Client: What surface does this minibinder have to cover?

Consultant: A largely helical face of the B12-binding N-terminal domain of the trimethylamine corrinoid protein from Methanosarcina barkeri. None of these binders has been made or tested, so every structure and binding effect is a prediction.

Client: The target sequence is: MANKEEIIAKAKEAITDFDDELAEEVANEALAAGIDPVELIEKGFTAGMEEVGEKFGQGELFLPHVLAAAEAMNSGIKVITPEMEKRKSQTK

The starting binder is: SEEELARAHEELKQKYLEEAKRIQGGIDEHIRRYRRGELDDAELIRAIDRDAEKLVAALERLEAESAALNQ

In silico complex, binder last:
Amino acid sequence: MANKEEIIAKAKEAITDFDDELAEEVANEALAAGIDPVELIEKGFTAGMEEVGEKFGQGELFLPHVLAAAEAMNSGIKVITPEMEKRKSQTK
Amino acid sequence: SEEELARAHEELKQKYLEEAKRIQGGIDEHIRRYRRGELDDAELIRAIDRDAEKLVAALERLEAESAALNQ
């Protein structure tokens, strides 16, 4: 309950810092904390990608940085996908 | 020429920005449909995962094209 905002902030930071390992860690933390994966993706990962894209358009970042950020986001989403499928299976 | 090279790089940058904006807008629309009950959990997560992979692939292609221009 109290840690949702901190976990989402770490998800955004993982993207803006190009840190795919942190993205995986924070995705696991969010799942364990019962955080809505939609909110994690929207306010964490996607918000981070938007910031990276803005900096790229302004010339503050370069294409390799943008690729690294997208790969970090993809890594976090890959953690979420099988865990949600596992929970759905267990609901049967 | 140098002018043609600079234009090619700017066109690649704009191509990426346009595609990334479209993909992120698509993710936002998936979320809106999910919140309206039009998608279930699995459909949403798979759609977002697919769009994220498209973004990575597009960026990999554009990075390779940019590197080729710098030869």

What do the binder swaps L17V and E63Q do?

Consultant: The start has no reliable placement on the target, so neither old residue has assignable contacts. Predicted binding is slightly reduced. The variant cannot be placed either, and the start remains the working design, the best so far on which each variant builds.

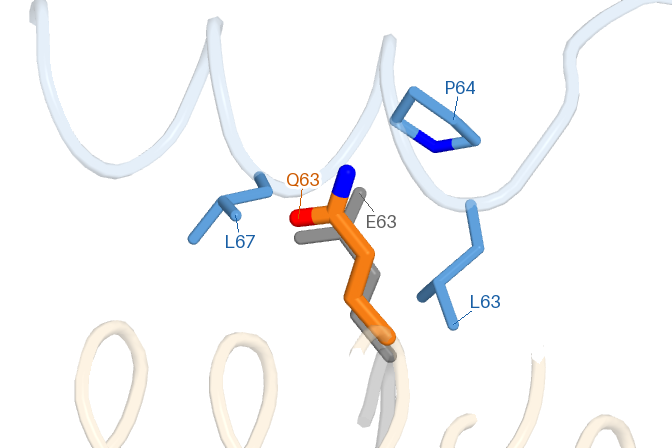
E63Q near target L63, P64 and L67, with the old side chain gray, the new one orange and target residues blue. In every panel, a dashed line is a polar contact in that particular model; the description keeps to bonds found in a majority of the models.

Client: What about D49N with V56A?

Consultant: Both sit in the binder's second helix, again without defined partners. Predicted binding is essentially unchanged, and the placement stays uncertain. Neither swap is kept.

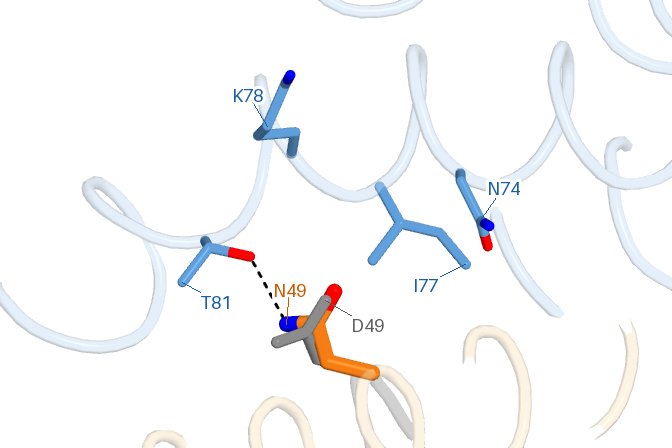
D49N beside target N74, I77, K78 and T81.

Client: And I45W with V56F?

Consultant: These enlarge two second-helix residues whose contacts are undefined. The pair is predicted to strengthen binding and becomes the working design. The binder now settles, with its W45 against target P37, I41, I77, I80, T81 and M84, and its F56 against target L67, A70 and E71. Added hydrophobic contact probably helps, though neither swap can take sole credit.

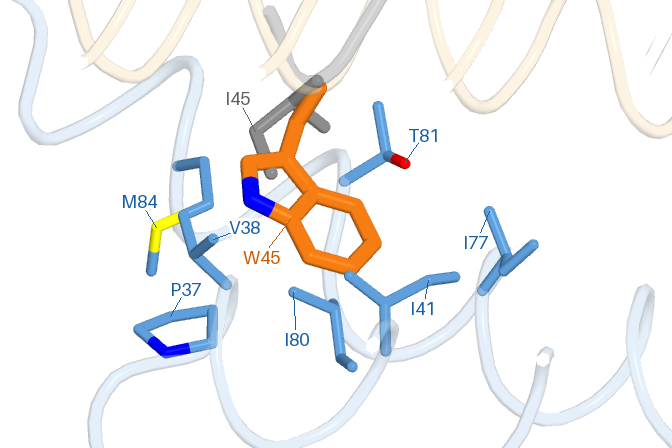
I45W among target P37, I41, I77, I80, T81 and M84.

Client: What if W45I restores isoleucine, alongside D49N?

Consultant: W45 fills that broad patch, while binder D49 touches target I77 and forms a salt bridge with K78. Predicted binding is greatly improved, and both swaps carry forward. I45 rests on target T81 and M84, and N49 hydrogen-bonds to T81. A smaller side chain and a neutral amide may seat the helix better, but their effects cannot be separated.

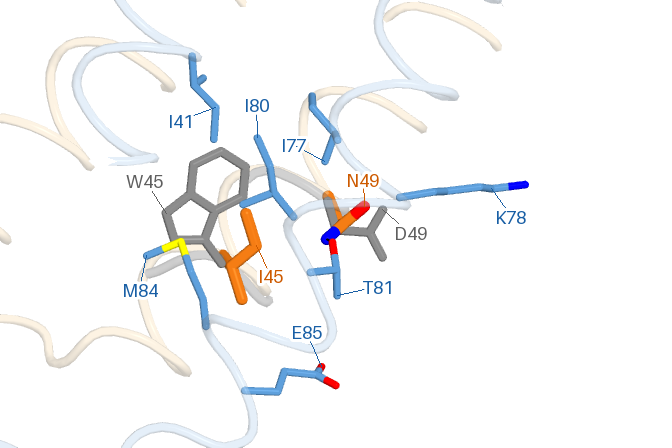
W45I and D49N with target I77, K78, T81 and M84.

Client: How do L17S and I31F fare in the first helix?

Consultant: L17 lies against target G53 and F56, and I31 against target V38 and E42. The swaps are predicted to weaken binding sharply, leaving no dependable bound arrangement. Serine may give up useful nonpolar contact, or phenylalanine may crowd its site.

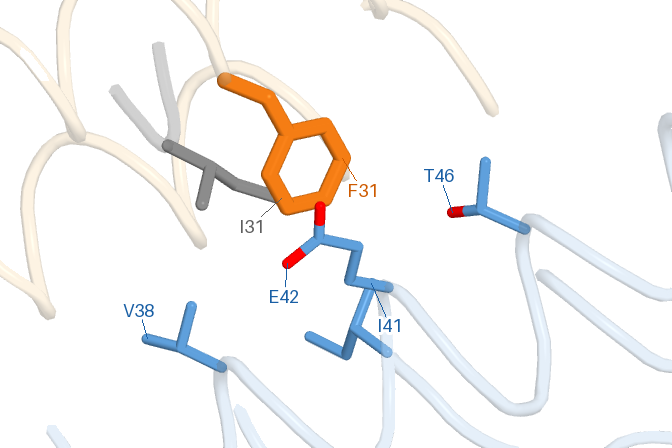
I31F near target V38, I41, E42 and T46.

Client: What about K13V with I45T?

Consultant: Binder K13 leans on target F56 and hydrogen-bonds to its backbone, while I45 meets target T81 and M84. Predicted binding is greatly reduced, and the binder's position becomes uncertain. Valine cannot make that side-chain hydrogen bond, and threonine offers less hydrophobic surface, so either could be responsible.

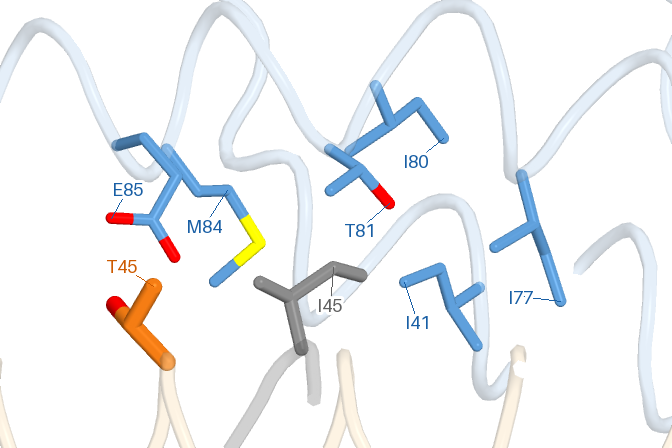
I45T beside target I77, I80, T81 and M84.

Client: And N49Y with E63W?

Consultant: N49 holds the hydrogen bond to target T81, and binder E63 touches target L63. Predicted binding is much reduced, with no clear docking arrangement. Large rings may fit poorly in place of one or both polar side chains.

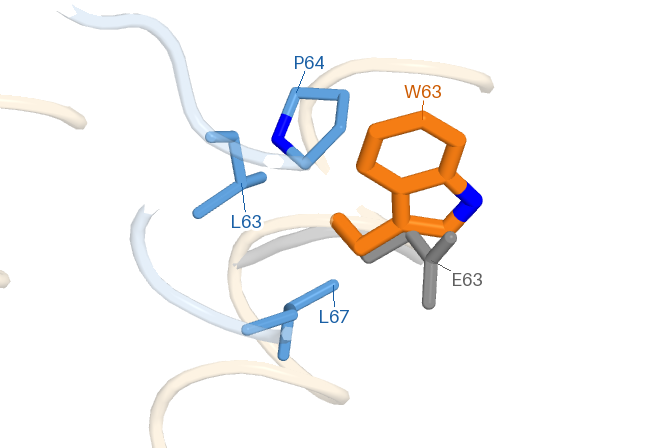
E63W near target L63, P64 and L67.

Client: What happens with A42W and L55F?

Consultant: Binder A42 only grazes target M84 and E85, while L55 sits against target M49. This pair is predicted to weaken binding severely. No trustworthy placement remains, so crowding along the second helix is only a plausible explanation.

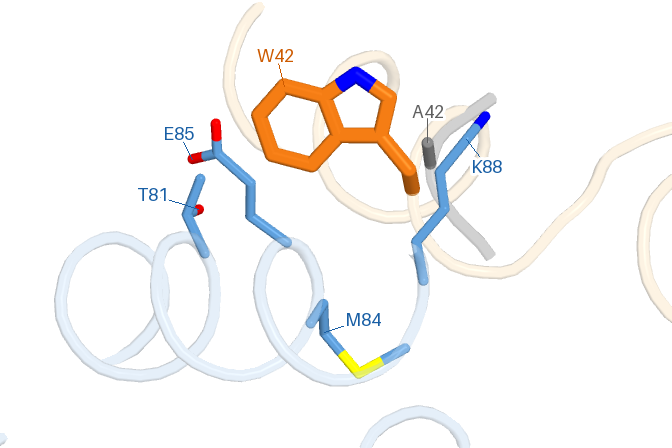
A42W with target T81, M84, E85 and K88.

Client: How about two arginines, K13R and D28R?

Consultant: K13 bonds to the backbone of target F56, whereas D28, also in the first helix, has no consistent partner. Predicted binding is greatly reduced, although the binder stays docked. R28 forms salt bridges with target E42 and E50. R13 touches target F56 and G57 but lacks the hydrogen bond, and binder L62 and E63 lose contacts. The losses at that end may outweigh the new charge pairs.

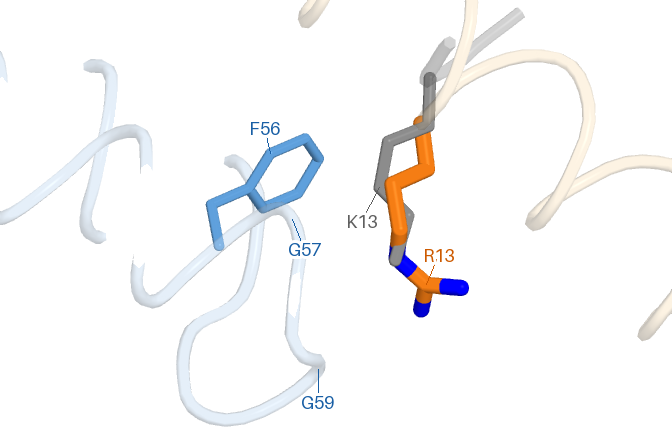
K13R beside target F56, G57 and G59.

Client: And K13W with Q24R?

Consultant: K13 supplies that same backbone bond, and Q24 just brushes target M49 and E50. The variant is predicted to weaken binding greatly and cannot be placed with confidence. Tryptophan may be a poor substitute for lysine's flexible reach, though Q24R could contribute.

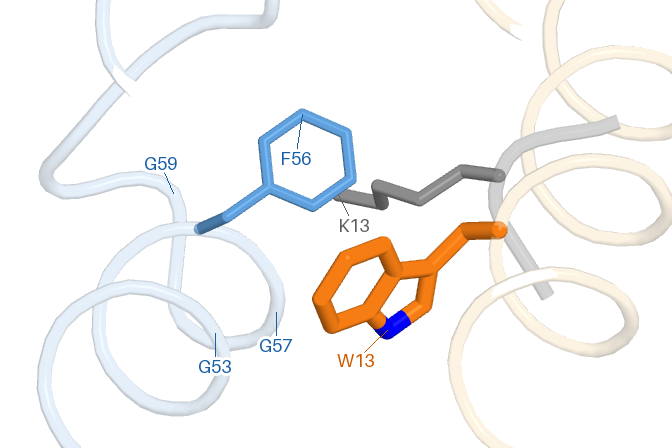
K13W near target G53, F56, G57 and G59.

Client: What does K13E with L44I do?

Consultant: K13 engages target F56, and L44, early in the second helix, contacts target V38. Again predicted binding is far lower, with no settled position. Glutamate cannot donate a hydrogen bond to a backbone carbonyl. These repeated losses suggest that lysine matters, but each K13 replacement comes with another swap.

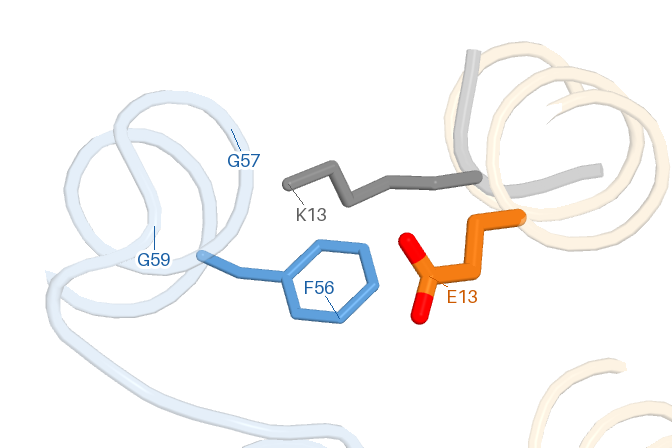
K13E beside target F56, G57 and G59.

Client: What about D28R with L59Y?

Consultant: D28 lacks a steady contact, and binder L59, in the second helix, touches target V66 and L67. Predicted binding is greatly improved, and this becomes the working design. R28 pairs with target E42 and E50 and rests on T46. Y59 keeps leucine's partners and adds target M49, F56 and L63. A positive charge plausibly suits the two glutamates, while the ring spans more of the hydrophobic patch. The backbone of binder A52 also gains a hydrogen bond to target N74. Each swap's share is unresolved.

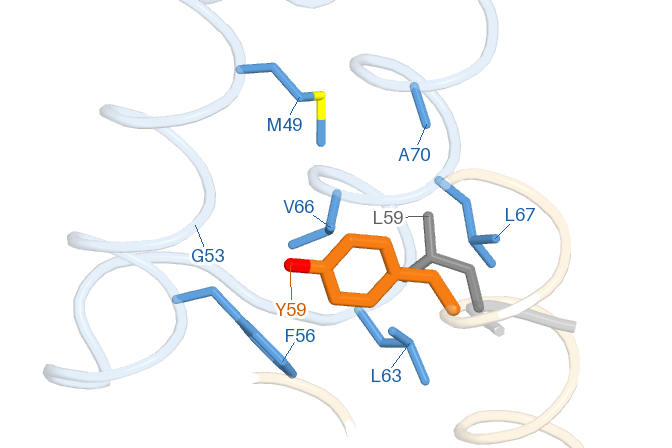
L59Y among target M49, F56, L63, V66 and L67.

Client: From there, how do D40H and Y59F fare?

Consultant: D40, in the binder's loop, touches target S89, and Y59 covers the patch just described. Predicted binding is reduced. H40 only skims target Q90, F59 loses target M49, and a salt bridge between binder R46 and target E85 disappears. Looser contact at either swapped site could account for the decline.

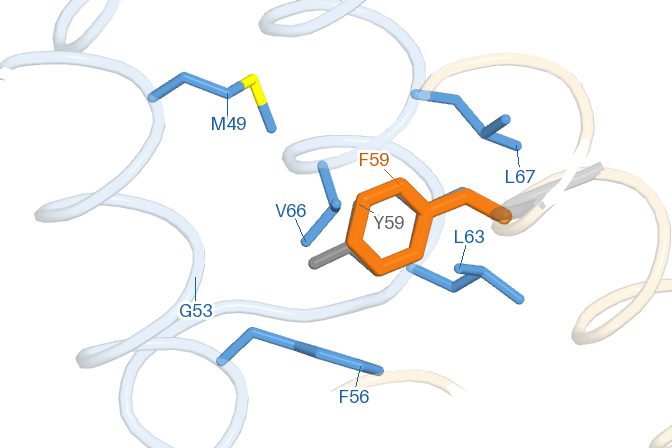
Y59F with target M49, F56, L63, V66 and L67.

Client: And D40Y with L62M?

Consultant: D40 meets target S89, while L62 lies on target F56 and L63. Predicted binding is about the same, so the working design stands. Y40 reaches target K92, and M62 keeps both of leucine's partners, suggesting that either flexible hydrophobic side chain can serve. The R46 salt bridge goes here too, so it seems dispensable.

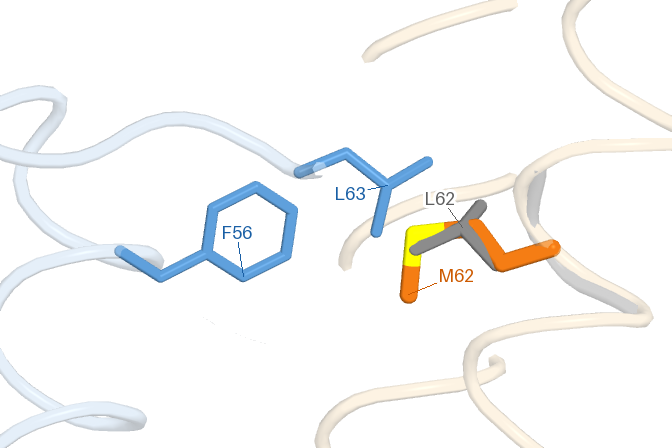
L62M beside target F56 and L63.

Client: What about the binder swaps F56S and Y59F?

Consultant: Binder F56 covers target L67, A70 and E71, next to the patch under Y59. Together the swaps are predicted to weaken binding. S56 hydrogen-bonds to target N74, while F59 keeps target M49, V66 and L67 but loses target F56 and L63. The new polar bond probably fails to repay the lost packing.

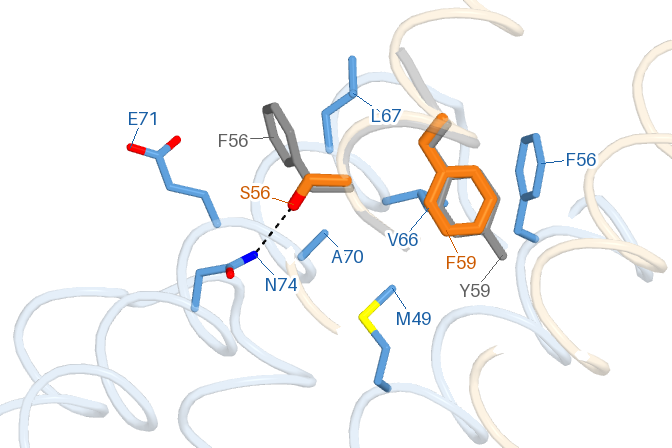
Y59F and F56S near target M49, F56, V66, L67, A70 and N74.

Client: How do R28K and A52H compare?

Consultant: R28 bridges target E42 and E50, and A52 bonds through its backbone to target N74. Predicted binding is effectively unchanged, and neither swap is adopted. K28 keeps only the E50 salt bridge. H52 bonds to the backbone of target A70 and nestles against A70, M73, N74 and I77. Both may be tolerated, or a gain may offset a loss.

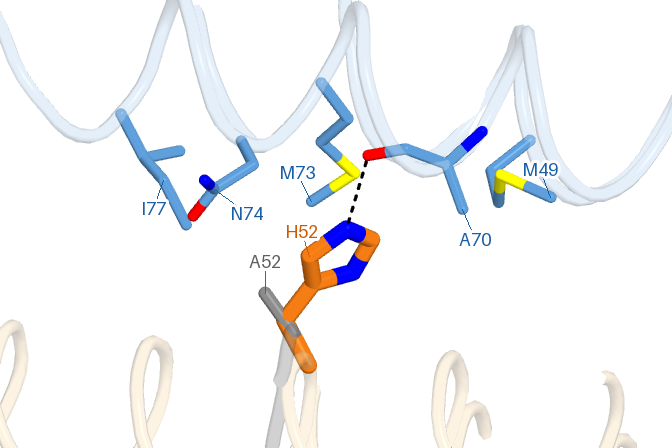
A52H among target A70, M73, N74 and I77.

Client: And A52H paired with N49F?

Consultant: A52 and N49 hydrogen-bond to target N74 and T81, respectively. Here predicted binding is reduced. H52 sits much as before, while F49 lies against target I77 and K78 without bonding to T81. Since histidine also appears in a neutral variant, losing asparagine is the likelier cause, which fits the N49Y result.

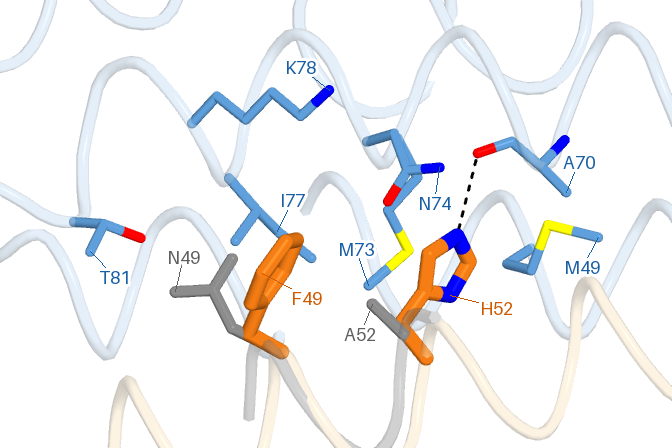
A52H and N49F with target A70, M73, N74, I77, K78 and T81.

Client: What do Q24N and Y59M do?

Consultant: Q24 touches target E50, and Y59 spans target M49, F56, L63, V66 and L67. The pair is predicted to weaken binding greatly. N24 still reaches E50, but M59 retains only V66, and binder A52 loses its hydrogen bond. That points to the missing ring, without excluding a cost from Q24N.

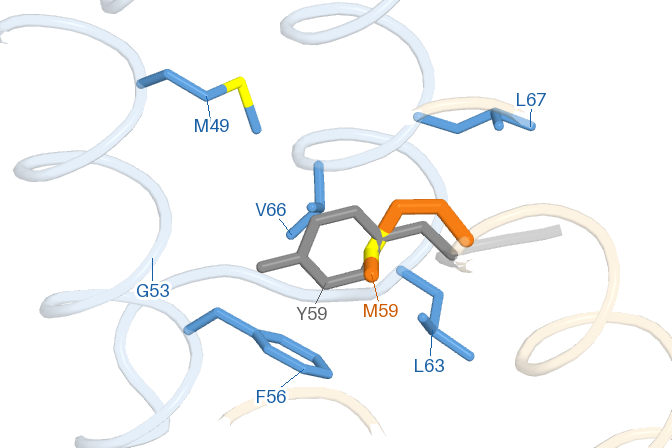
Y59M near target M49, F56, L63, V66 and L67.

Client: And L17V with Y59F?

Consultant: L17 rests on target G53 and F56, adjoining the patch under Y59. Predicted binding is roughly unchanged, and the working design stays. V17 touches target F56 and G57, and F59 holds target F56, V66 and L67. Binder Q14 and Q24 gain hydrogen bonds to the target backbone, which may compensate. Tyrosine's hydroxyl therefore seems inessential, and the earlier Y59F losses may depend on the accompanying swaps.

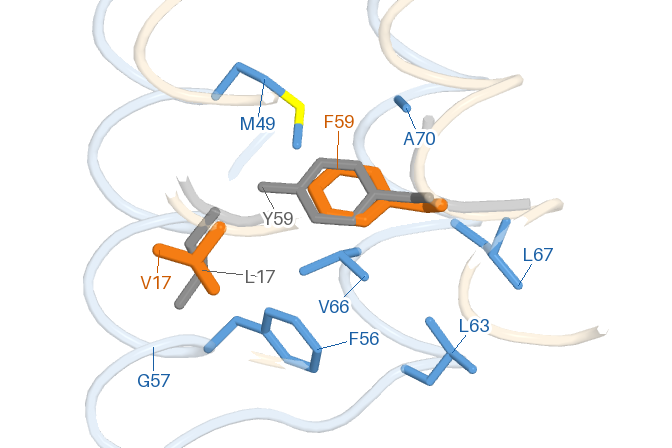
Y59F and L17V with target M49, F56, G57, V66 and L67.

Client: Which design ranks best overall?

Consultant: The one carrying D28R, D49N, V56F and L59Y, whose predicted binding is greatly improved over the start. Its sequence is: SEEELARAHEELKQKYLEEAKRIQGGIREHIRRYRRGELDDAELIRAINRDAEKLFAAYERLEAESAALNQ

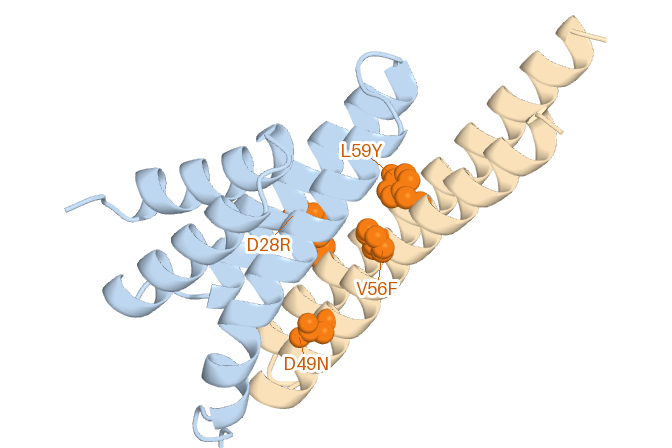
The whole final complex, with the target pale blue, the binder pale orange and side chains that differ from the start as orange spheres.

Client: So what does this target want from a binder?

Consultant: The predictions favor aromatic rings at binder positions 56 and 59, with phenylalanine over target L67 and A70, and tyrosine across target M49, F56, L63, V66 and L67. Aliphatic residues at binder 17, 31, 44, 45, 55 and 62 extend that packing. For polar contacts, they favor lysine at 13 for the backbone of target F56, a positive charge at 28 facing target E42 and E50, and asparagine at 49 for target T81.

They disfavor replacing K13, removing either ring, putting small polar residues at 17 or 45, and adding aromatic bulk at binder 31, 42, 49, 55 or 63. Because the swaps come in pairs, each single-position preference remains an inference.